# Reading an antibody interface, mutation by mutation

The target is a 3D domain-containing protein from Eubacterium sp.

Target sequence: MKKDNKTDKFKAKKKSKKKSKKKKQKKLIGNFKITAYCIHGRTASGTTTTANRTIAADPSVLPYGTEVVINGRTYVVEDTGGAIKNNRIDIYMSTYDEAIQWGVKNVDVYYAK

Starting antibody Fv, numbered sequentially along each chain: VH: QVQLVQSGAEVKKPGSSVKVSCKASGGSLRYFAVSWVRQAPGQGLEWMGWITAVLGRTNYAQKFQGRVIITADESSNTAYMELNSLKSEDTAVYYCAKILSEIDPDDPNTVALYLDIWGQGTMVTVSS VL: DIVLTQTPLSLPVSLGDQASISCRSSQSLLYSNGNSYLHWYLQKPGQSPKLLIYKVSNRASGVPDRFSGSGSGTDFTLKISRVEAEDLGVYFCSQGNSDMVFTFGAGTKLELK

This is the structural model for those sequences.
Amino acid sequence: MKKDNKTDKFKAKKKSKKKSKKKKQKKLIGNFKITAYCIHGRTASGTTTTANRTIAADPSVLPYGTEVVINGRTYVVEDTGGAIKNNRIDIYMSTYDEAIQWGVKNVDVYYAK
Amino acid sequence: QVQLVQSGAEVKKPGSSVKVSCKASGGSLRYFAVSWVRQAPGQGLEWMGWITAVLGRTNYAQKFQGRVIITADESSNTAYMELNSLKSEDTAVYYCAKILSEIDPDDPNTVALYLDIWGQGTMVTVSS
Amino acid sequence: DIVLTQTPLSLPVSLGDQASISCRSSQSLLYSNGNSYLHWYLQKPGQSPKLLIYKVSNRASGVPDRFSGSGSGTDFTLKISRVEAEDLGVYFCSQGNSDMVFTFGAGTKLELK
Repeated sequence: MKKDNKTDKFKAKKKSKKKSKKKKQKKLIGNFKITAYCIHGRTASGTTTTANRTIAADPSVLPYGTEVVINGRTYVVEDTGGAIKNNRIDIYMSTYDEAIQWGVKNVDVYYAK
Repeated sequence: QVQLVQSGAEVKKPGSSVKVSCKASGGSLRYFAVSWVRQAPGQGLEWMGWITAVLGRTNYAQKFQGRVIITADESSNTAYMELNSLKSEDTAVYYCAKILSEIDPDDPNTVALYLDIWGQGTMVTVSS
Repeated sequence: DIVLTQTPLSLPVSLGDQASISCRSSQSLLYSNGNSYLHWYLQKPGQSPKLLIYKVSNRASGVPDRFSGSGSGTDFTLKISRVEAEDLGVYFCSQGNSDMVFTFGAGTKLELK
């Protein structure tokens, strides 16, 4: 159940990371239905959509600023909307072609820390 | 290419509501936001609000807050604009338009935003 | 709130004339990359508005090269080198911010003398 913690909870700057000593098990959050979007601009939390960082999630499930791992990449919950509820995540991508190629996937999602 | 086709003209009485549809073809509403803009006879363009169907997020111009409801249905690839408590000054052509946002390659946090594809317009006449 | 002021509001011309339309923004539209995000639309009689020029000077697809846009920051100009009958209509300048809030100038009607 234990996992390492270096979460950047707020959208602001990073803190220095703690050196991880051994292989650690990421803590599973759950299995999510994951799609992609490519609509650029200000997110619901006041940040700007950023490739390889921004995801939309239900804030009652994953609060803004939560860092998660999806397919080995770390993302930050920064966006939401009335269509993004429960175990839905939408990954922001900077291009239409990338969003189309993602499609729809059911993926295990982990806390980054 | 994306095309936007709107529902037909409407004649309404004051105090009633109107719901205009905007069906996209040649592309999915999932991948672009839709803006609504109106034009009273002989007047300029007035932004009303937008929706991102994929997120279900909306933003309304302050003038229309509380009277306008913008919705979308991904399965029918259609956006809707409903305007309530109609008055004679709401007589106008109502347009939907696709928002195109381009990321600046030198600064990905900076976007260029414009309306690249417009529907044909829907005349709404409010008369007593 | 950004205000776009167009001058003139009416521009009578003869076919073959050069025409010039001004748009001034109440706030700078200049970004750190040196670009300004000011756009022009043309609404021909009885038609929907159409994108004419985006990002100051880029012609939309199918727009003839007699149309040119220029300017930076707060001061922008649309020029037509030789007015043709198909150019008649109302020209609107516009901007959209990162919250996708759009503003339009009041329009300039290009019409025959």

All structures and mutation effects here are computed predictions rather than measurements.

## 1. VH Ser28Leu

It seems from the prediction that the VH Ser28Leu variant binds less strongly than the starting design. Neither side chain makes steady target contact from this CDR-H1 position. Nearby, VH Arg30 loses its hydrogen bond to the target's Ala36 backbone and VH Tyr31 leaves Cys38, suggesting a disturbed loop. The start remains the working design.

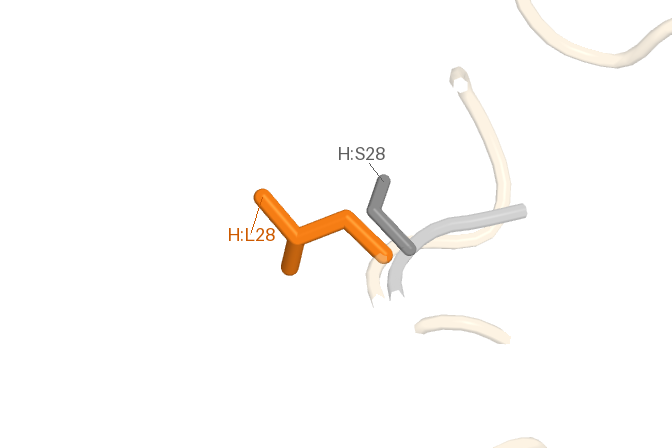
VH Ser28Leu, with the old side chain gray and the new one orange; target residues, blue in the close-ups, are too distant to appear here. Throughout, dashed lines are the polar contacts of just the one model drawn; the text follows the consensus of the predictions, so the two can differ.

## 2. VH Val111Phe

With VH Val111Phe in place, predicted binding rises. Valine at this CDR-H3 position only grazes the target's His40, whereas phenylalanine lies against His40, Gly41 and Thr48. The broad ring probably covers surface that valine cannot reach. This candidate becomes the working design.

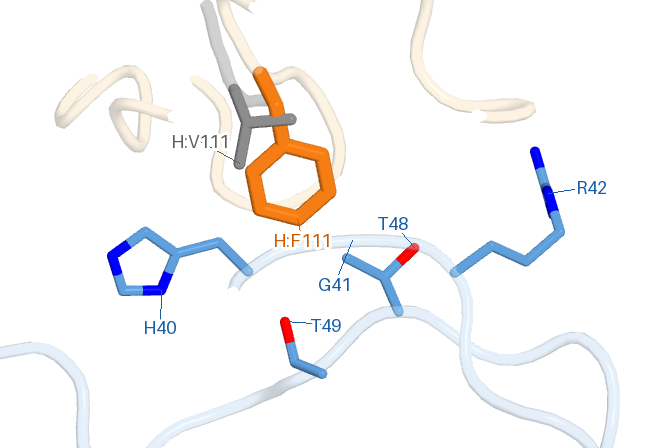
VH Val111Phe beside target His40, Gly41 and Thr48.

## 3. VH Ser28Leu/Arg30Ile and VL Ser98Asp

Grafting VH Ser28Leu/Arg30Ile and VL Ser98Asp onto the working design greatly loosens its predicted grip. In CDR-H1, Arg30 hydrogen-bonds to the target's Thr35 and Ala36 backbone and forms a salt bridge with Asp90. Isoleucine can do none of this. VH Leu28 merely brushes target Tyr96, and VL Asp98, in CDR-L3, gives up serine's faint contact with target Arg42.

New contacts elsewhere, including a salt bridge from VH Glu74 to target Arg88, do not compensate. Losing the arginine is a plausible cause, though it is not isolated. The candidate is dropped.

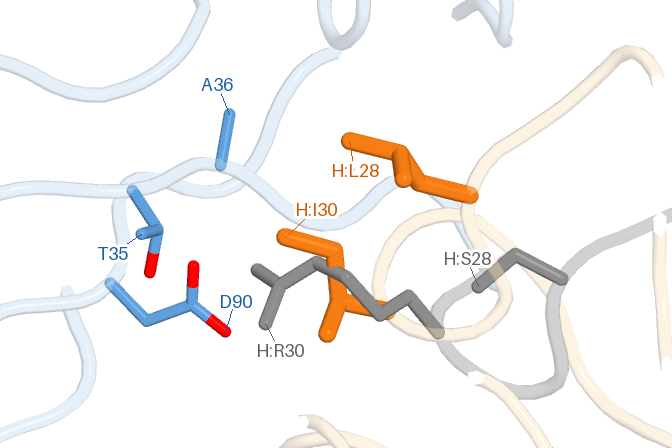
VH Arg30Ile and Ser28Leu, with target Thr35, Ala36 and Asp90.

## 4. VH Leu55Phe/Pro108Ser

The VH Leu55Phe/Pro108Ser variant is predicted to bind far less strongly than the working design. In CDR-H2, Leu55 nestles against the target's Tyr37 and Ile84 while its backbone hydrogen-bonds to those of Gly82 and Ala83. Phenylalanine touches more residues but loses these bonds, and VH Val54 and Arg57 also shed contacts, as though the ring displaces the loop. Position 108 in CDR-H3 stays marginal, although removing proline could loosen that loop too. Neither mutation is kept.

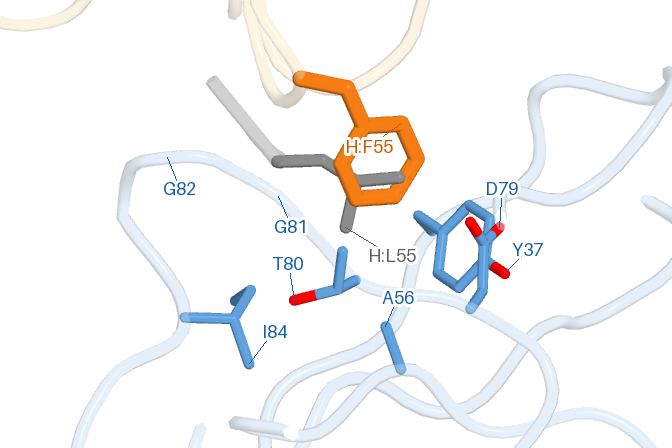
VH Leu55Phe among target Tyr37, Ala56, Thr80, Gly81 and Ile84.

## 5. VH Phe111Arg

With VH Phe111Arg in place, predicted binding falls sharply. The complex cannot be modelled with confidence, so arginine's contacts are unknown. A flexible, charged chain is presumably a poor substitute for a ring resting on the target's His40, Gly41 and Thr48. Phe111 stays.

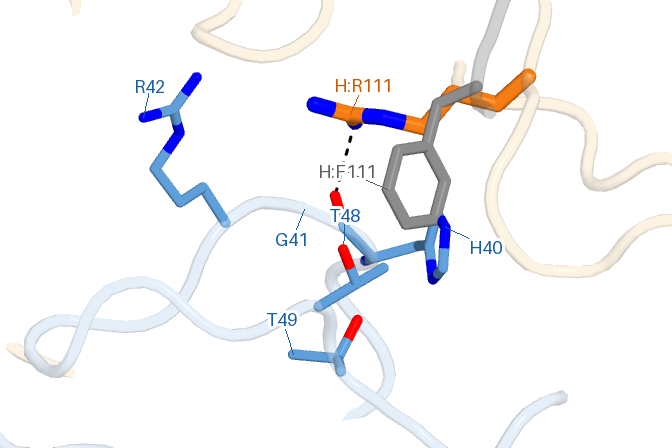
VH Phe111Arg, with target His40, Gly41 and Thr48.

## 6. VH Val54Arg

Introducing VH Val54Arg greatly weakens the working design's predicted hold. Valine in CDR-H2 leans on the target's Tyr37. Arginine instead hydrogen-bonds to Thr35 and the Ala36 backbone and pairs with Asp90, close to the like-charged Arg88. VH Arg30 already serves this site, and it loses its own hydrogen bonds there. The mutation appears to trade useful nonpolar contact for a duplicate role, and it is set aside.

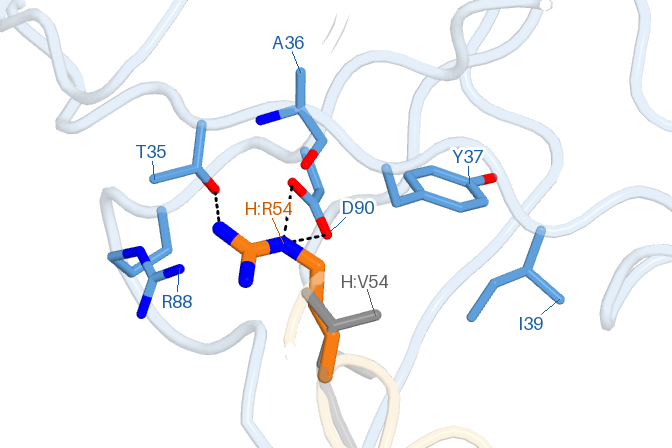
VH Val54Arg near target Thr35, Ala36, Tyr37, Arg88 and Asp90.

## 7. VH Leu55Met/Ser101Gly

The VH Leu55Met/Ser101Gly variant seems, as modelled, to bind much less strongly than the working design. Methionine retains the target's Tyr37 but slides toward Thr80 and Gly81, losing Ile84 and the backbone bonds to Gly82 and Ala83. In CDR-H3, glycine gives up most of serine's contact with target His40. Either could matter, but the resemblance to candidate 4 suggests that leucine's branched shape seats CDR-H2. Both mutations are discarded.

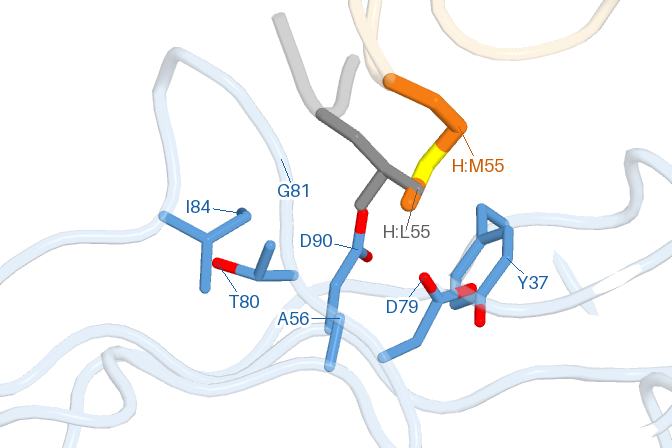
VH Leu55Met among target Tyr37, Thr80, Gly81 and Ile84.

## 8. VH Ile103Leu/Leu113Tyr

With VH Ile103Leu/Leu113Tyr in CDR-H3, predicted binding rises. Leu103 meets the target's His40 and Ser94 just as isoleucine does. Leu113 has no steady contact, whereas the longer, hydroxyl-tipped tyrosine hydrogen-bonds to the His40 backbone. That bond is the likelier explanation, although the mutations are not tested separately. Both enter the working design.

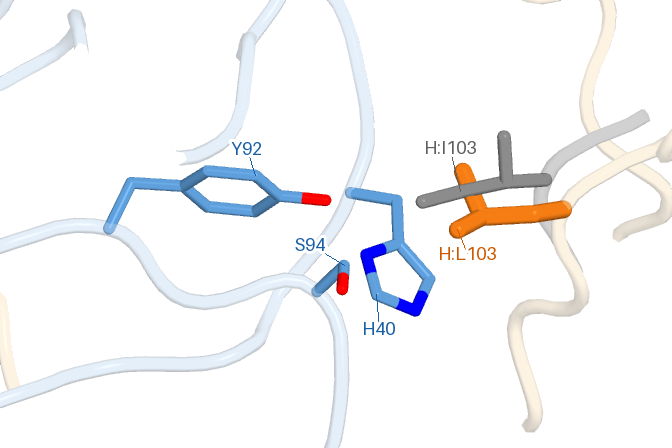
VH Ile103Leu beside target His40, Tyr92 and Ser94.

## 9. VH Ala33Pro/Asn109Asp

Grafting on VH Ala33Pro/Asn109Asp loosens the predicted grip. In CDR-H1, proline sits more fully against the target's Ile39 than alanine does. In CDR-H3, aspartate preserves asparagine's hydrogen bond to target Thr48. Apart from VH Arg57 leaving target Thr80, the contacts offer little explanation. The working design is unchanged.

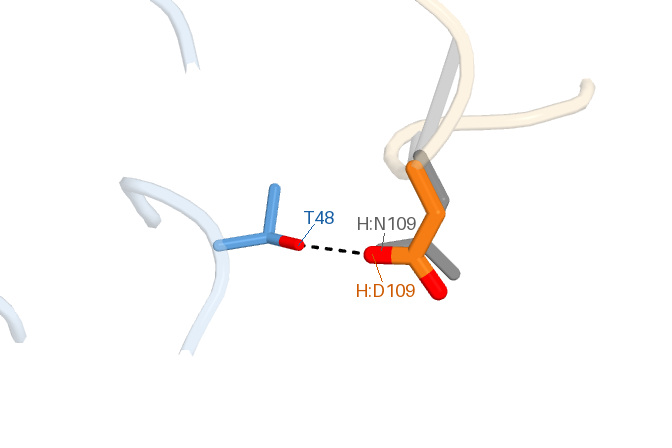
VH Asn109Asp beside target Thr48.

## 10. VH Ser101Trp/Leu103Tyr

The VH Ser101Trp/Leu103Tyr variant is expected to bind less strongly than the working design. Tryptophan extends serine's contact with the target's His40 to Cys38 and Ile39, while tyrosine keeps His40 but loses Ser94. Two bulky rings may crowd this part of CDR-H3, though the contacts do not establish that. The pair is dropped.

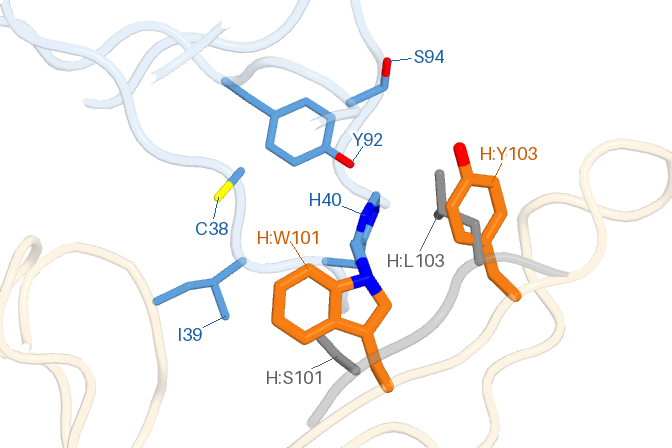
VH Ser101Trp and Leu103Tyr around target Cys38, Ile39, His40 and Ser94.

## 11. VH Arg30Lys/Tyr31Phe/Phe111Tyr

With VH Arg30Lys/Tyr31Phe/Phe111Tyr in place, predicted binding falls steeply. Lysine keeps the positive charge but loses arginine's bonds to the target's Thr35, Ala36 and Asp90, perhaps because it lacks the branched guanidinium group. Phe31 retains the target's helical patch of Tyr96, Ala99 and Ile100 but loses Cys38. Tyr111 gains a hydrogen bond to target Tyr92 while leaving Gly41 and Thr48. Each conservative swap sacrifices something, so none can be singled out, and none is kept.

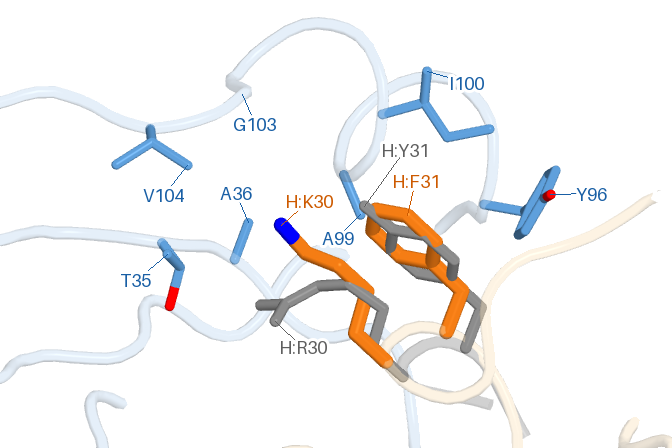
VH Arg30Lys and Tyr31Phe near target Thr35, Ala36, Tyr96, Ala99 and Ile100.

## 12. VH Val54Arg

Placing VH Val54Arg on the working design, which now carries Leu103 and Tyr113, greatly loosens its predicted grip. Arginine again abandons the target's Tyr37 for Thr35, Ala36 and Asp90. This time VH Arg30 keeps its hydrogen bonds, but VH Leu55 loses target Ile84 and its backbone bond to Ala83. Displacing Arg30 therefore cannot be the whole story; the lost Tyr37 contact is common to both attempts. Val54 stays.

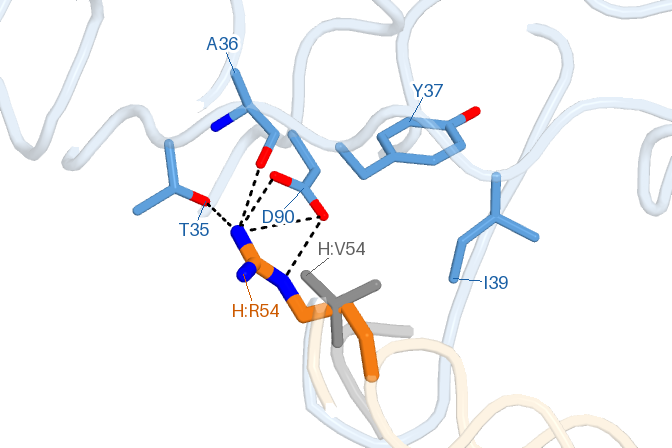
VH Val54Arg with target Thr35, Ala36, Tyr37 and Asp90.

## 13. VH Val54Arg/Phe111Val

The VH Val54Arg/Phe111Val variant is predicted to bind far less strongly than the working design. Arg54 once more leaves the target's Tyr37 for Thr35 and Asp90, near Arg88. Val111 reaches target His40 but not Gly41 or Thr48. This combines a mutation that is unfavorable alone with the reversal of an earlier gain, and it is not adopted.

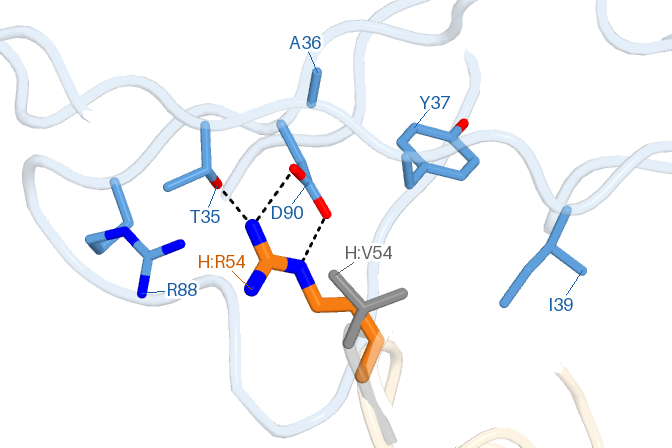
VH Val54Arg near target Thr35, Tyr37, Arg88 and Asp90.

## 14. VH Tyr31Trp/Thr52Ile/Leu103Ile

With VH Tyr31Trp/Thr52Ile/Leu103Ile in place, predicted binding rises. Trp31 covers the same target residues as tyrosine, Cys38, Tyr96, Ala99 and Ile100, with a larger ring system. In CDR-H2, isoleucine replaces polar threonine against target Ile39. Position 103 returns to its original residue, keeping target His40 but not Ser94. With no new partners gained, a better hydrophobic fit at 31 or 52 is a reasonable inference, but the credit cannot be divided. All three are carried forward.

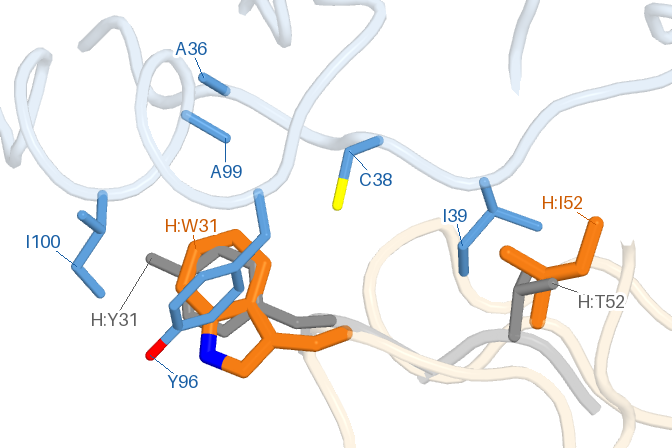
VH Tyr31Trp and Thr52Ile with target Cys38, Ile39, Tyr96, Ala99 and Ile100.

## The resulting design

Candidate 14 is the best overall, with a confidently modelled interface and much stronger predicted binding than the start. Its net mutations are VH Tyr31Trp/Thr52Ile/Val111Phe/Leu113Tyr.

Final sequence: VH: QVQLVQSGAEVKKPGSSVKVSCKASGGSLRWFAVSWVRQAPGQGLEWMGWIIAVLGRTNYAQKFQGRVIITADESSNTAYMELNSLKSEDTAVYYCAKILSEIDPDDPNTFAYYLDIWGQGTMVTVSS VL: DIVLTQTPLSLPVSLGDQASISCRSSQSLLYSNGNSYLHWYLQKPGQSPKLLIYKVSNRASGVPDRFSGSGSGTDFTLKISRVEAEDLGVYFCSQGNSDMVFTFGAGTKLELK

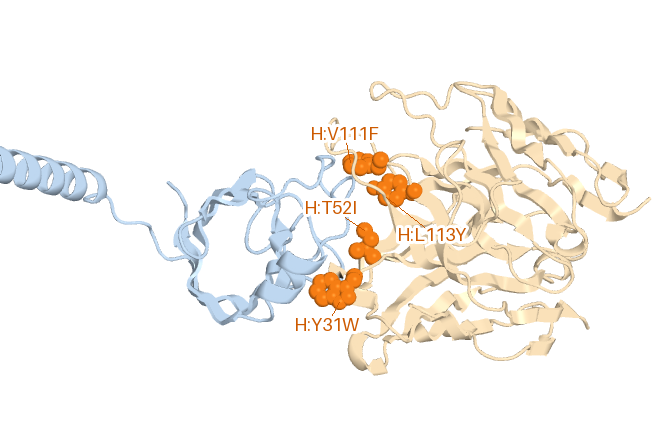
The whole final complex, with the target pale blue, the binder pale orange and side chains that differ from the start as orange spheres.

## What this target wants

The predictions favor a VH-dominated interface. In CDR-H1, they prefer arginine at 30, bonding to the target's Ala36 backbone, and a large aromatic at 31 against the target helix. In CDR-H2, they favor aliphatic Ile52, Val54 and Leu55 against target Ile39, Tyr37 and Ile84, with the backbone of Leu55 and Gly56 bonded to the target's Gly82–Ala83 segment. Salt bridges from VH Arg57 to target Asp79 and from VL Asp99 to target Arg42 persist, though neither residue is varied.

Around target His40, the favored CDR-H3 has small Ser101, aliphatic Ile103 or Leu103, Phe111 and hydrogen-bonding Tyr113, with Asn109 reaching target Thr48. The clearest support belongs to Phe111, whose gain is seen alone.

The predictions argue against arginine at VH 54 or 111 and leucine at VH 28. On evidence from combined mutations only, they also discourage replacing VH Arg30 or Leu55, or placing bulky rings at both VH 101 and 103. Added contacts tend to be favored when they leave the existing ones, especially those of CDR-H2, largely in place.